Scientist: The target is the nickel-type superoxide dismutase maturation protease from Cyanophyceae.
Target sequence: MVLWLLRQRRRFRVVGASMLPLLEPGVEVLIDPSAYRQQRPQPGDLVVADHPRQPGLLLIKWVVYVDADGCFLQGLNAMESTDSRKFGLVPWAGLVGQVVCRLP
Starting binder, a nanobody numbered straight along its chain: QVQLQESGGGLVQAGGSLRLSCVASGRVDSDYPFVWFRQAPGKERKFVAAIIFGSTGYAESVKGRFTISRDNAKNTVHLQMNSLKPEDTAVYYCHSKNVLTGESYWGKGTQVTVSS

In silico complex, binder last:
């Protein structure tokens, strides 16, 4: 557990209000970029992903469902979230990693 | 250890309503997502609805007819199913996941049968 948490982790700073009340803007999360190399995400996972239509724009959202082509992602704060409700599924290649925990 | 138990299934005529409940025992933080799946005979489990921190999502086939809600004080998640159709016939499973460890928990399922 500890070695796994320390080895392949990446920090990601939350920008914007799309994940309120879970994640405030400016907090950091720790992500596992290898989480989905051998398995697909499940509904309920928190993930960081590339925006499917704006390369380089990173999103942090939760997985609502998955299908053969990718994930349907939503933010927790519908008023402030642009997500799969507007741009559709995020392809498997667009997944950056799974959120493991938030940092203080 | 978390255990999930579904209830509220049964036989109902098309157009009717049912309310499913999923009670979690053991320690379940408000961070835990709850997901309803359903499985018709001979088919794969399919996503129905999910809730985390009050954010909800629905499969297209149930949107507008089903409502997921959560009572944190009672560690219970409900699925209100209105305007039921025969194609909603399935075993309905409750699922939860610890977002910090990835550990999954499944209920044993409750049968919903919608007659035409």
């Amino acid at each position: 557990m500890v070695l796994w948490l320390l080895r392949q982790r990446r920090r990601f700073r939350v920008v914007g209000a799309s994940m309120l009340p879970l994640l405030e803007p400016g907090v950091e999360v720790l992500i596992d970029p290898s989480a989905y190399r051998q398995q697909r995400p499940q509904p309920g996972d928190l993930v960081v992903a590339d925006h499917p239509r704006q390369p380089g724009l990173l999103l942090i959202k939760w997985v609502v469902y998955v299908d053969a082509d990718g994930c349907f992602l939503q933010g927790l704060n519908a008023m402030e979230s642009t997500d799969s409700r507007k741009f559709g599924l995020v392809p498997w290649a667009g997944l950056v990693g799974q959120v493991v925990c938030r940092l203080p | 250890q978390v255990q999930l138990q579904e209830s509220g299934g049964g036989l109902v005529q098309a157009g009717g309503s049912l309310r499913l409940s999923c009670v979690a025992s053991g320690r379940v933080d408000s961070d835990y997502p709850f997901v309803w799946f359903r499985q018709a005979p001979g088919k794969e489990r399919k996503f129905v609805a999910a809730i985390i921190f009050g954010s909800t999502g629905y499969a297209e086939s149930v949107k507008g007819r089903f409502t997921i809600s959560r009572d944190n004080a009672k560690n219970t998640v409900h699925l209100q199913m209105n305007s039921l159709k025969p194609e909603d016939t399935a075993v309905y499973y409750c699922h939860s996941k610890n977002v910090l460890t990835g550990e999954s928990y499944w209920g044993k399922g409750t049968q919903v049968t919608v007659s035409s």
Structures and outcomes alike are computed here; nothing has been measured at the bench.
The first trial makes two edits to the binder, Ala50Tyr/Leu100Val, in CDR2 and CDR3. How does the pair fare?

Colleague: It is less likely to bind, by the model, so the parent stays. In the parent, Ala50 only grazes the target's Val64, and Leu100 lightly touches the target's Val100 and Cys101. With both edits in place, the model no longer settles on a placement it trusts, so there are no new contacts to read. One edit adds bulk and the other removes some, and this trial can't say which matters.

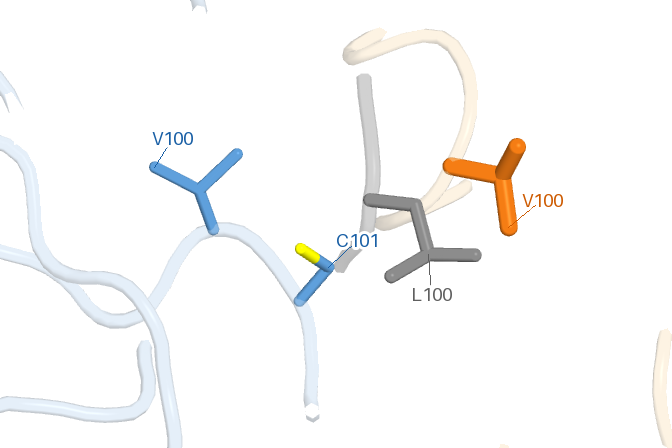
Leu100Val, with the old side chain in gray and the new one in orange, laid onto the earlier design's pose beside the target's Val100 and Cys101 in blue. Dashes in these pictures mark polar contacts in a single prediction; the text follows the consensus of the predictions, so the two can differ.

Scientist: Next is a single CDR3 edit, Lys97Asn. What becomes of it?

Colleague: By the model, this one is also less likely to bind, and the parent is unchanged. Lys97 forms a salt bridge with the target's Asp45. Asn97 has no confidently predicted contacts. The likely reason is charge: lysine is positive and can pair with an acidic residue, while asparagine is neutral and cannot.

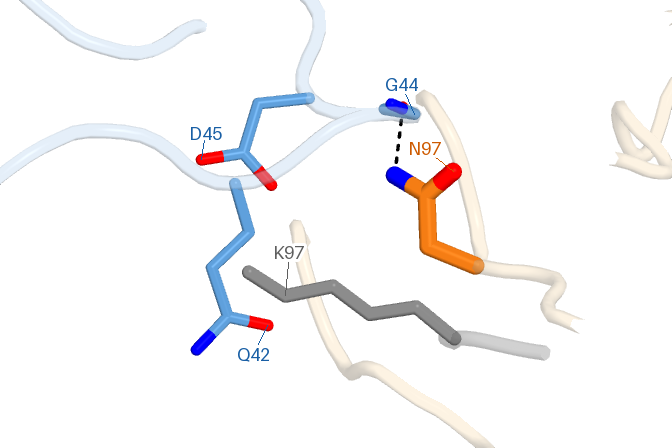
Lys97Asn beside the target's Gln42, Gly44 and Asp45.

Scientist: Ile52Leu, in CDR2, swaps one greasy side chain for another of the same size. Does the model separate them?

Colleague: Yes, and widely: Leu52 makes the design far more likely to bind, by the model, and it becomes the parent. Yet the listed contacts are identical. Ile52 packs against the target's Trp62 and Leu76, and so does Leu52. The contacts therefore don't explain the gain.

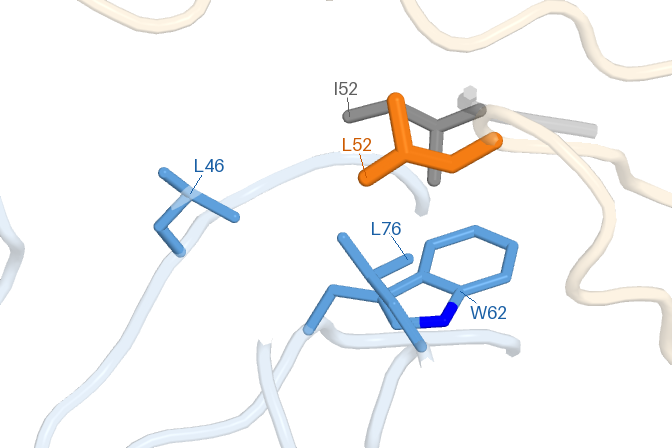
Ile52Leu beside the target's Leu46, Trp62 and Leu76.

Scientist: The same position is then edited again, Leu52Val. What does the model say?

Colleague: It is far less likely to bind, by the model, and Leu52 stays in the parent. Leu52 rests on the target's Trp62 and Leu76; for Val52 there is no trustworthy placement. Lost size could contribute, but it can't be the whole story, since isoleucine is as large as leucine and also fares worse. Valine and isoleucine both branch right next to the backbone, and leucine doesn't, so side-chain shape may be what counts.

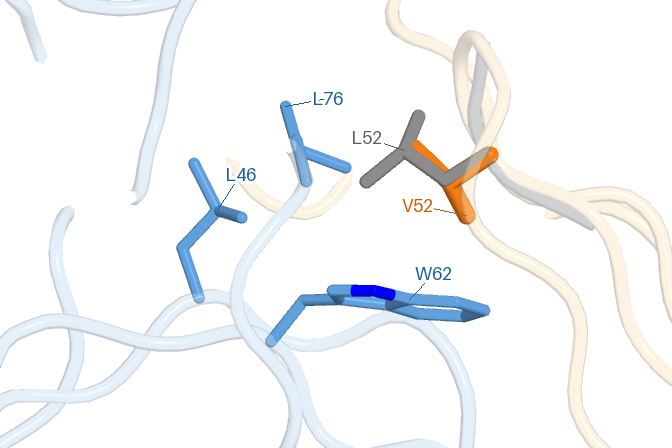
Leu52Val, laid onto the earlier design's pose, beside the target's Leu46, Trp62 and Leu76.

Scientist: One residue along in CDR2 comes Phe53Pro. How does that turn out?

Colleague: The edited design is far less likely to bind, by the model, so Phe53 is kept. In the parent, Phe53 covers a greasy patch made by the target's Pro21, Leu22 and Leu76. Pro53 gives no confident interface. Proline is smaller and has no aromatic ring, so it probably cannot cover that patch as well.

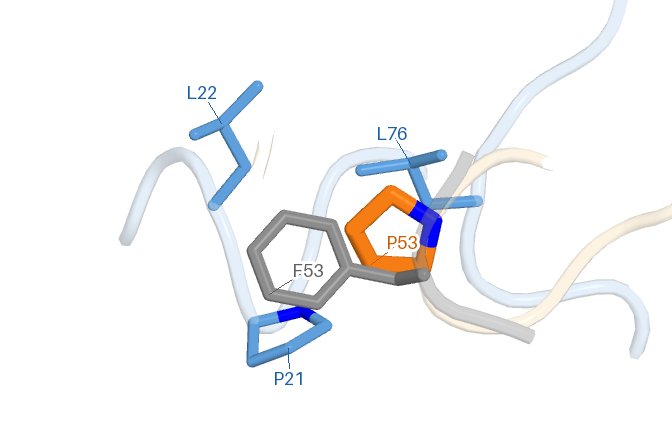
Phe53Pro, laid onto the earlier design's pose, beside the target's Pro21, Leu22 and Leu76.

Scientist: Back in CDR3, the edit is Leu100Phe. What changes?

Colleague: The design becomes far more likely to bind, by the model, and Phe100 enters the parent. Leu100 has only light contact with the target's Val99, Val100 and Cys101. Phe100 packs firmly against all three and also against the target's Leu46 and Arg102. A larger, aromatic side chain plausibly fills space that leucine leaves open.

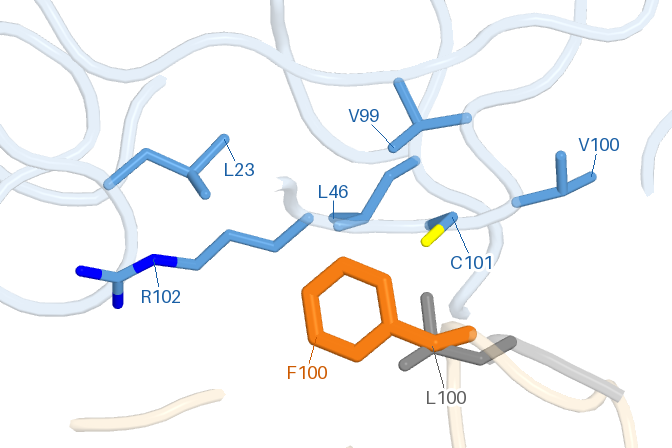
Leu100Phe beside the target's Leu23, Leu46, Val99, Val100, Cys101 and Arg102.

Scientist: Then two edits together, Gly57Lys/Val99Tyr, one in CDR2 and one in CDR3. Where does that leave the design?

Colleague: Far less likely to bind, by the model; the parent stands. The binder's Gly57 merely brushes the target's Val64, while its Val99 packs on the target's Leu46. Neither replacement has a confident placement. Both edits add a much larger side chain, which may be hard to fit, but the trial doesn't show which one does the harm.

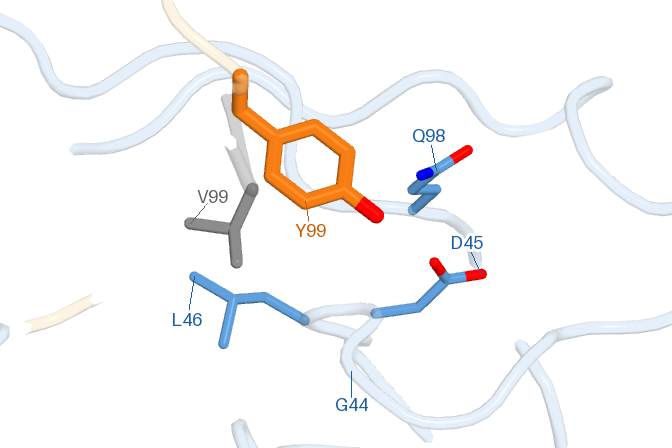
Val99Tyr, laid onto the earlier design's pose, beside the target's Gly44, Asp45, Leu46 and Gln98.

Scientist: Another pair follows, Asp31Ser/Phe100Tyr, in CDR1 and CDR3. What is the verdict?

Colleague: With both edits the design is more likely to bind, by the model, a plain gain rather than a large one, and it becomes the parent. Asp31 and Ser31 each have only slight contact with the target's Leu22. Tyr100 keeps all five of Phe100's partners: the target's Leu46, Val99, Val100, Cys101 and Arg102. The contacts don't account for the gain, and so far neither edit can claim it.

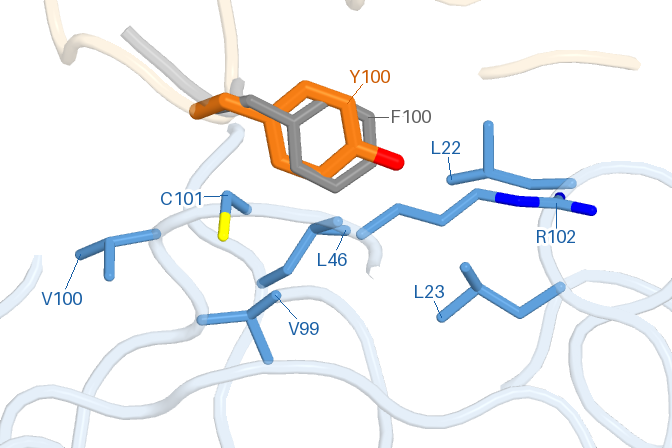
Phe100Tyr beside the target's Leu22, Leu23, Leu46, Val99, Val100, Cys101 and Arg102.

Scientist: Pro33Val is a CDR1 edit. Does it matter?

Colleague: Hardly: it is about as likely to bind as the parent, by the model, and isn't carried forward. Pro33 packs on the target's Gly44, and Val33 does too while also reaching Trp62. Around it, the binder's Phe47 and Lys97 gain contacts with the target's Pro43 and Tyr100 gains Leu22, but the binder's Phe37 loses Pro43. These shifts bring no predicted net benefit.

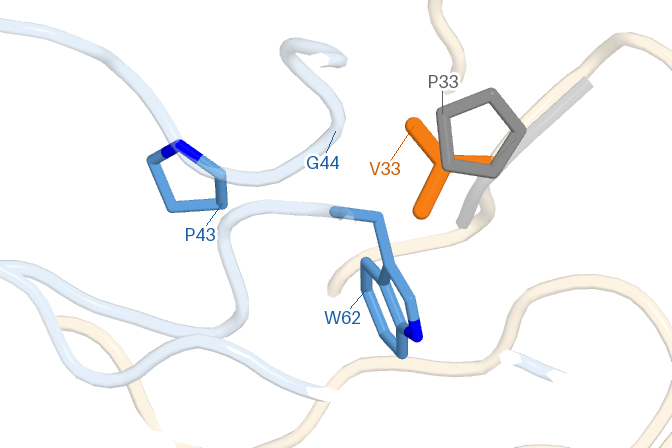
Pro33Val beside the target's Pro43, Gly44 and Trp62.

Scientist: What about Phe53Tyr/Tyr100Phe, which trades one aromatic ring for another in both CDR2 and CDR3?

Colleague: The model sees no real difference in how likely it is to bind, and the parent remains. Tyr53 keeps the target's Pro21, Leu22 and Leu76. Phe100 gives up the target's Val100 but picks up Leu22, holding its other four partners. Both positions stay large and aromatic, which probably explains why so little changes.

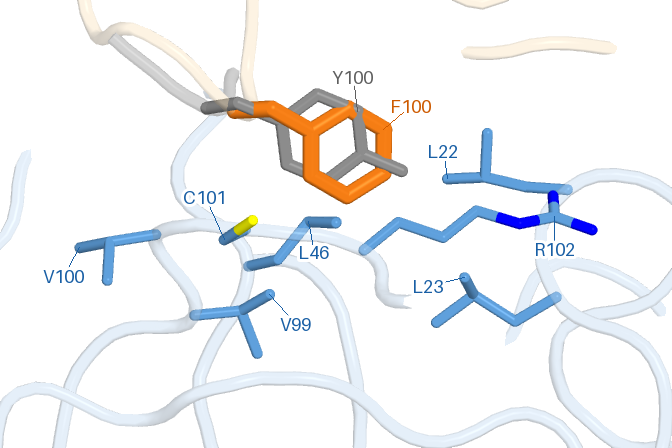
Tyr100Phe beside the target's Leu22, Leu23, Leu46, Val99, Val100, Cys101 and Arg102.

Scientist: Ala50Val/Tyr100Gln again pairs CDR2 with CDR3. How does it compare?

Colleague: It is far less likely to bind, by the model, so neither edit is kept. In this parent, Ala50 packs on the target's Trp62, and Tyr100 spans the target's Leu46, Val99, Val100, Cys101 and Arg102. Both replacements lack a confident pose. Glutamine offers no aromatic ring for that mostly greasy strip, a plausible cause, though the edit at 50 could share the blame.

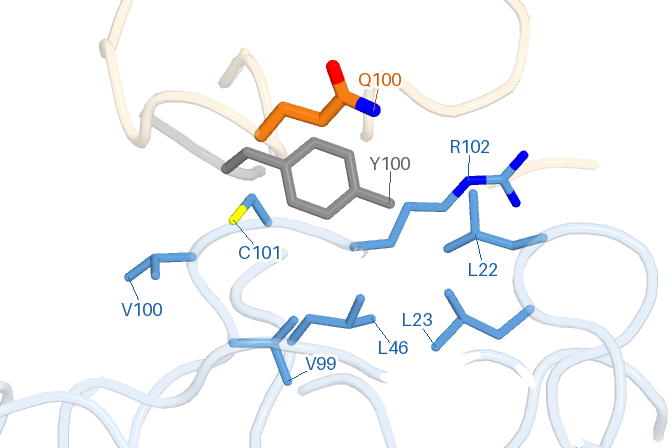
Tyr100Gln beside the target's Leu22, Leu23, Leu46, Val99, Val100, Cys101 and Arg102.

Scientist: Phe53Val keeps the side chain greasy but makes it smaller. Is that enough?

Colleague: No. By the model the design is far less likely to bind, and Phe53 stays. Phe53 packs on the target's Pro21, Leu22 and Leu76, whereas Val53 yields no reliable contacts. As with proline, the ring and much of the bulk are gone, so greasiness alone doesn't seem to suffice.

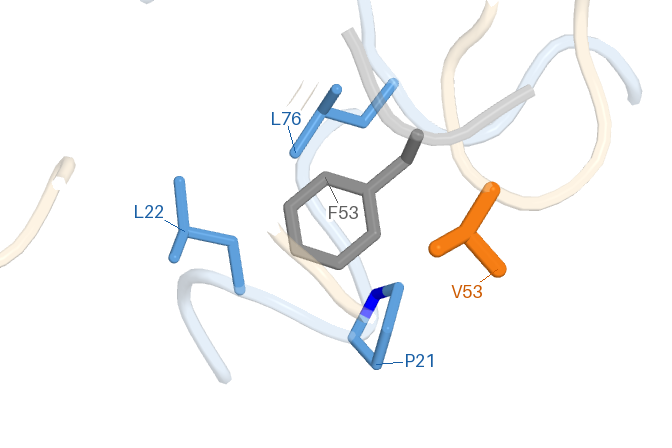
Phe53Val beside the target's Pro21, Leu22 and Leu76.

Scientist: And Phe53Tyr by itself?

Colleague: It is about as likely to bind as the parent, by the model, and the parent doesn't change. Tyr53 packs on the same three target residues, Pro21, Leu22 and Leu76, and the binder's Phe47 gains the target's Pro43. Tyrosine keeps the aromatic ring, which seems to be what this spot needs.

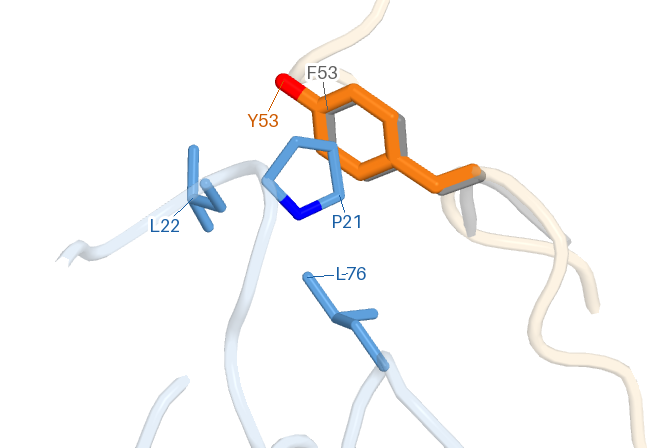
Phe53Tyr beside the target's Pro21, Leu22 and Leu76.

Scientist: Thr56Ile, at the far side of CDR2, replaces a polar side chain with a greasy one. What follows?

Colleague: Nothing much: the model rates it about equally likely to bind, and Thr56 remains. The contact here is a hydrogen bond from the binder's backbone to the target's Gln74, and it is present with either residue. Because the side chain doesn't make that bond, changing it probably costs little.

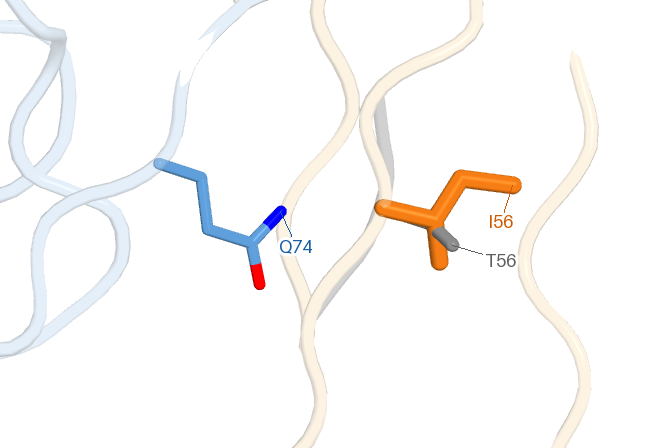
Thr56Ile beside the target's Gln74.

Scientist: In CDR1, Ser31Glu brings in a negative charge. What is the effect?

Colleague: The design is far less likely to bind, by the model, and Ser31 is retained. Ser31 just touches the target's Leu22, while Glu31 packs against it. More contact, then, comes with a much poorer prediction. A charged group against a greasy leucine is a poor match, which may be the reason.

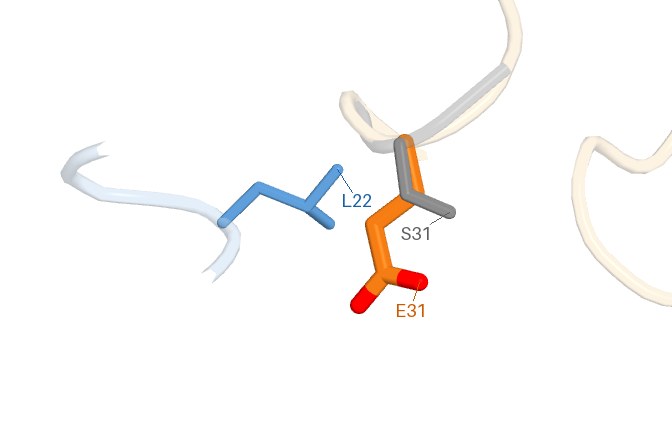
Ser31Glu beside the target's Leu22.

Scientist: Ser31Asp puts back the residue the starting design had. Does it behave differently?

Colleague: No, it too is far less likely to bind, by the model, and the parent keeps Ser31. Asp31 touches the target's Leu22 as lightly as serine does, so the contact itself reveals nothing. Negative charge is the feature it shares with glutamate. This trial also isolates position 31: with Tyr100 in place, serine is strongly preferred to aspartate.

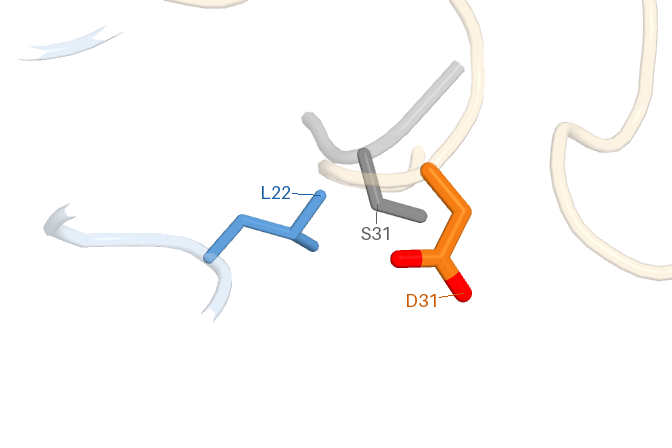
Ser31Asp beside the target's Leu22.

Scientist: Pro33Val/Phe53Tyr joins edits in CDR1 and CDR2. Do they add up to anything?

Colleague: Not by the model, which finds the pair about as likely to bind as the parent; neither is adopted. Val33 holds the target's Gly44 and adds Trp62, and Tyr53 keeps Pro21, Leu22 and Leu76. Lys97 gains a hydrogen bond to the backbone of the target's Pro43, while the binder's Phe37 loses its packing there.

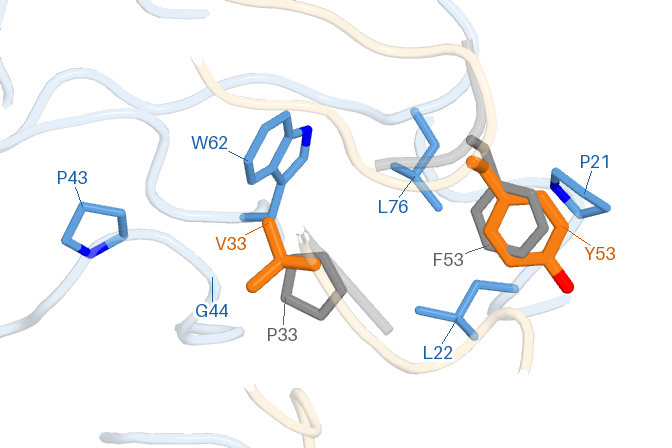
Pro33Val/Phe53Tyr beside the target's Pro21, Leu22, Pro43, Gly44, Trp62 and Leu76.

Scientist: Pro33Val/Tyr100Phe, then, in CDR1 and CDR3?

Colleague: Its predicted chance of binding is again level with the parent's, which stays in place. Val33 makes the same added contact with the target's Trp62. Phe100 keeps all five of Tyr100's partners and adds the target's Leu22 and Leu23. The extra packing doesn't register as a gain, and the contacts don't say why.

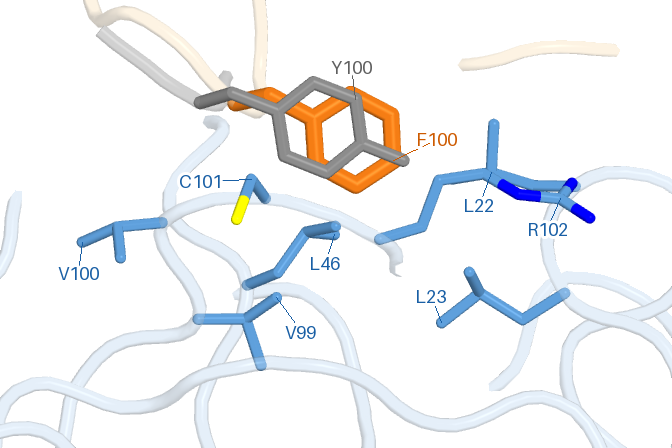
Tyr100Phe beside the target's Leu22, Leu23, Leu46, Val99, Val100, Cys101 and Arg102.

Scientist: And Phe53Tyr/Thr56Ile, both in CDR2?

Colleague: This pair is neither more nor less likely to bind, by the model, and the parent is kept. Tyr53 still packs on the target's Pro21, Leu22 and Leu76, and residue 56 still bonds to Gln74 through its backbone. Each edit leaves its contacts intact, in keeping with the flat result.

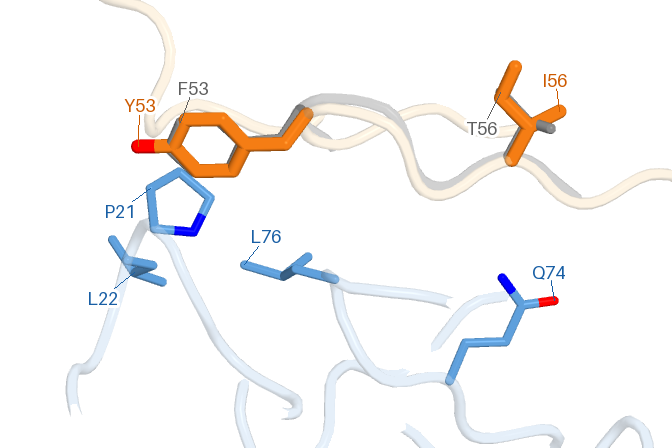
Phe53Tyr/Thr56Ile beside the target's Pro21, Leu22, Gln74 and Leu76.

Scientist: Which design stands as the overall best?

Colleague: The one carrying Asp31Ser, Ile52Leu and Leu100Tyr relative to the start, the last reached by way of phenylalanine. It is far more likely to bind than the starting design, by the model.
Best design: QVQLQESGGGLVQAGGSLRLSCVASGRVDSSYPFVWFRQAPGKERKFVAAILFGSTGYAESVKGRFTISRDNAKNTVHLQMNSLKPEDTAVYYCHSKNVYTGESYWGKGTQVTVSS

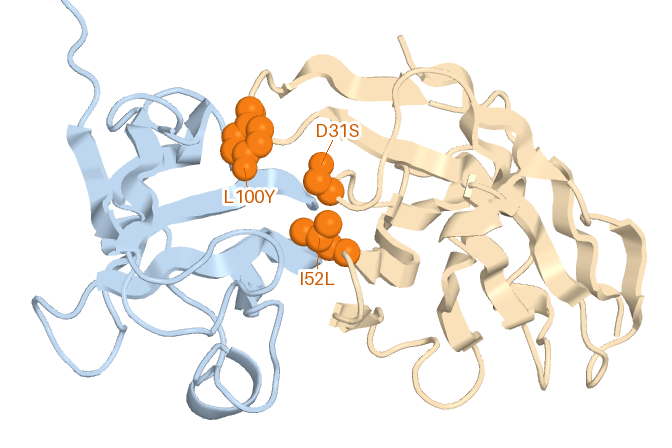
The whole final complex, with the target in pale blue, the binder in pale orange, and the side chains that differ from the start as orange spheres.

Scientist: So what does this target want from a binder?

Colleague: The predictions favor a mostly greasy surface with one well-placed positive charge. Position 100 should be large and aromatic, phenylalanine or tyrosine, to cover the target's strip from Leu46 to Val99 through Arg102. Leucine is clearly poorer there; valine and glutamine also do badly, but only alongside other edits. Position 53 needs an aromatic ring over Pro21, Leu22 and Leu76, and proline and valine fail to replace it. Position 52 favors leucine against Trp62 and Leu76, over both isoleucine and valine.

Position 97 should keep its lysine, opposite Asp45. Position 31, near Leu22, favors small, uncharged serine, and acidic residues are best avoided. Positions 33 and 56 are tolerant: valine can replace proline, and isoleucine can replace threonine, with little predicted effect. Larger side chains at 50, 57 and 99 appear only in pairs that do worse, so caution there is sensible but unproven. Ser55, whose side chain is predicted to hydrogen-bond to the backbone of Gly75, is never varied, so its importance remains open.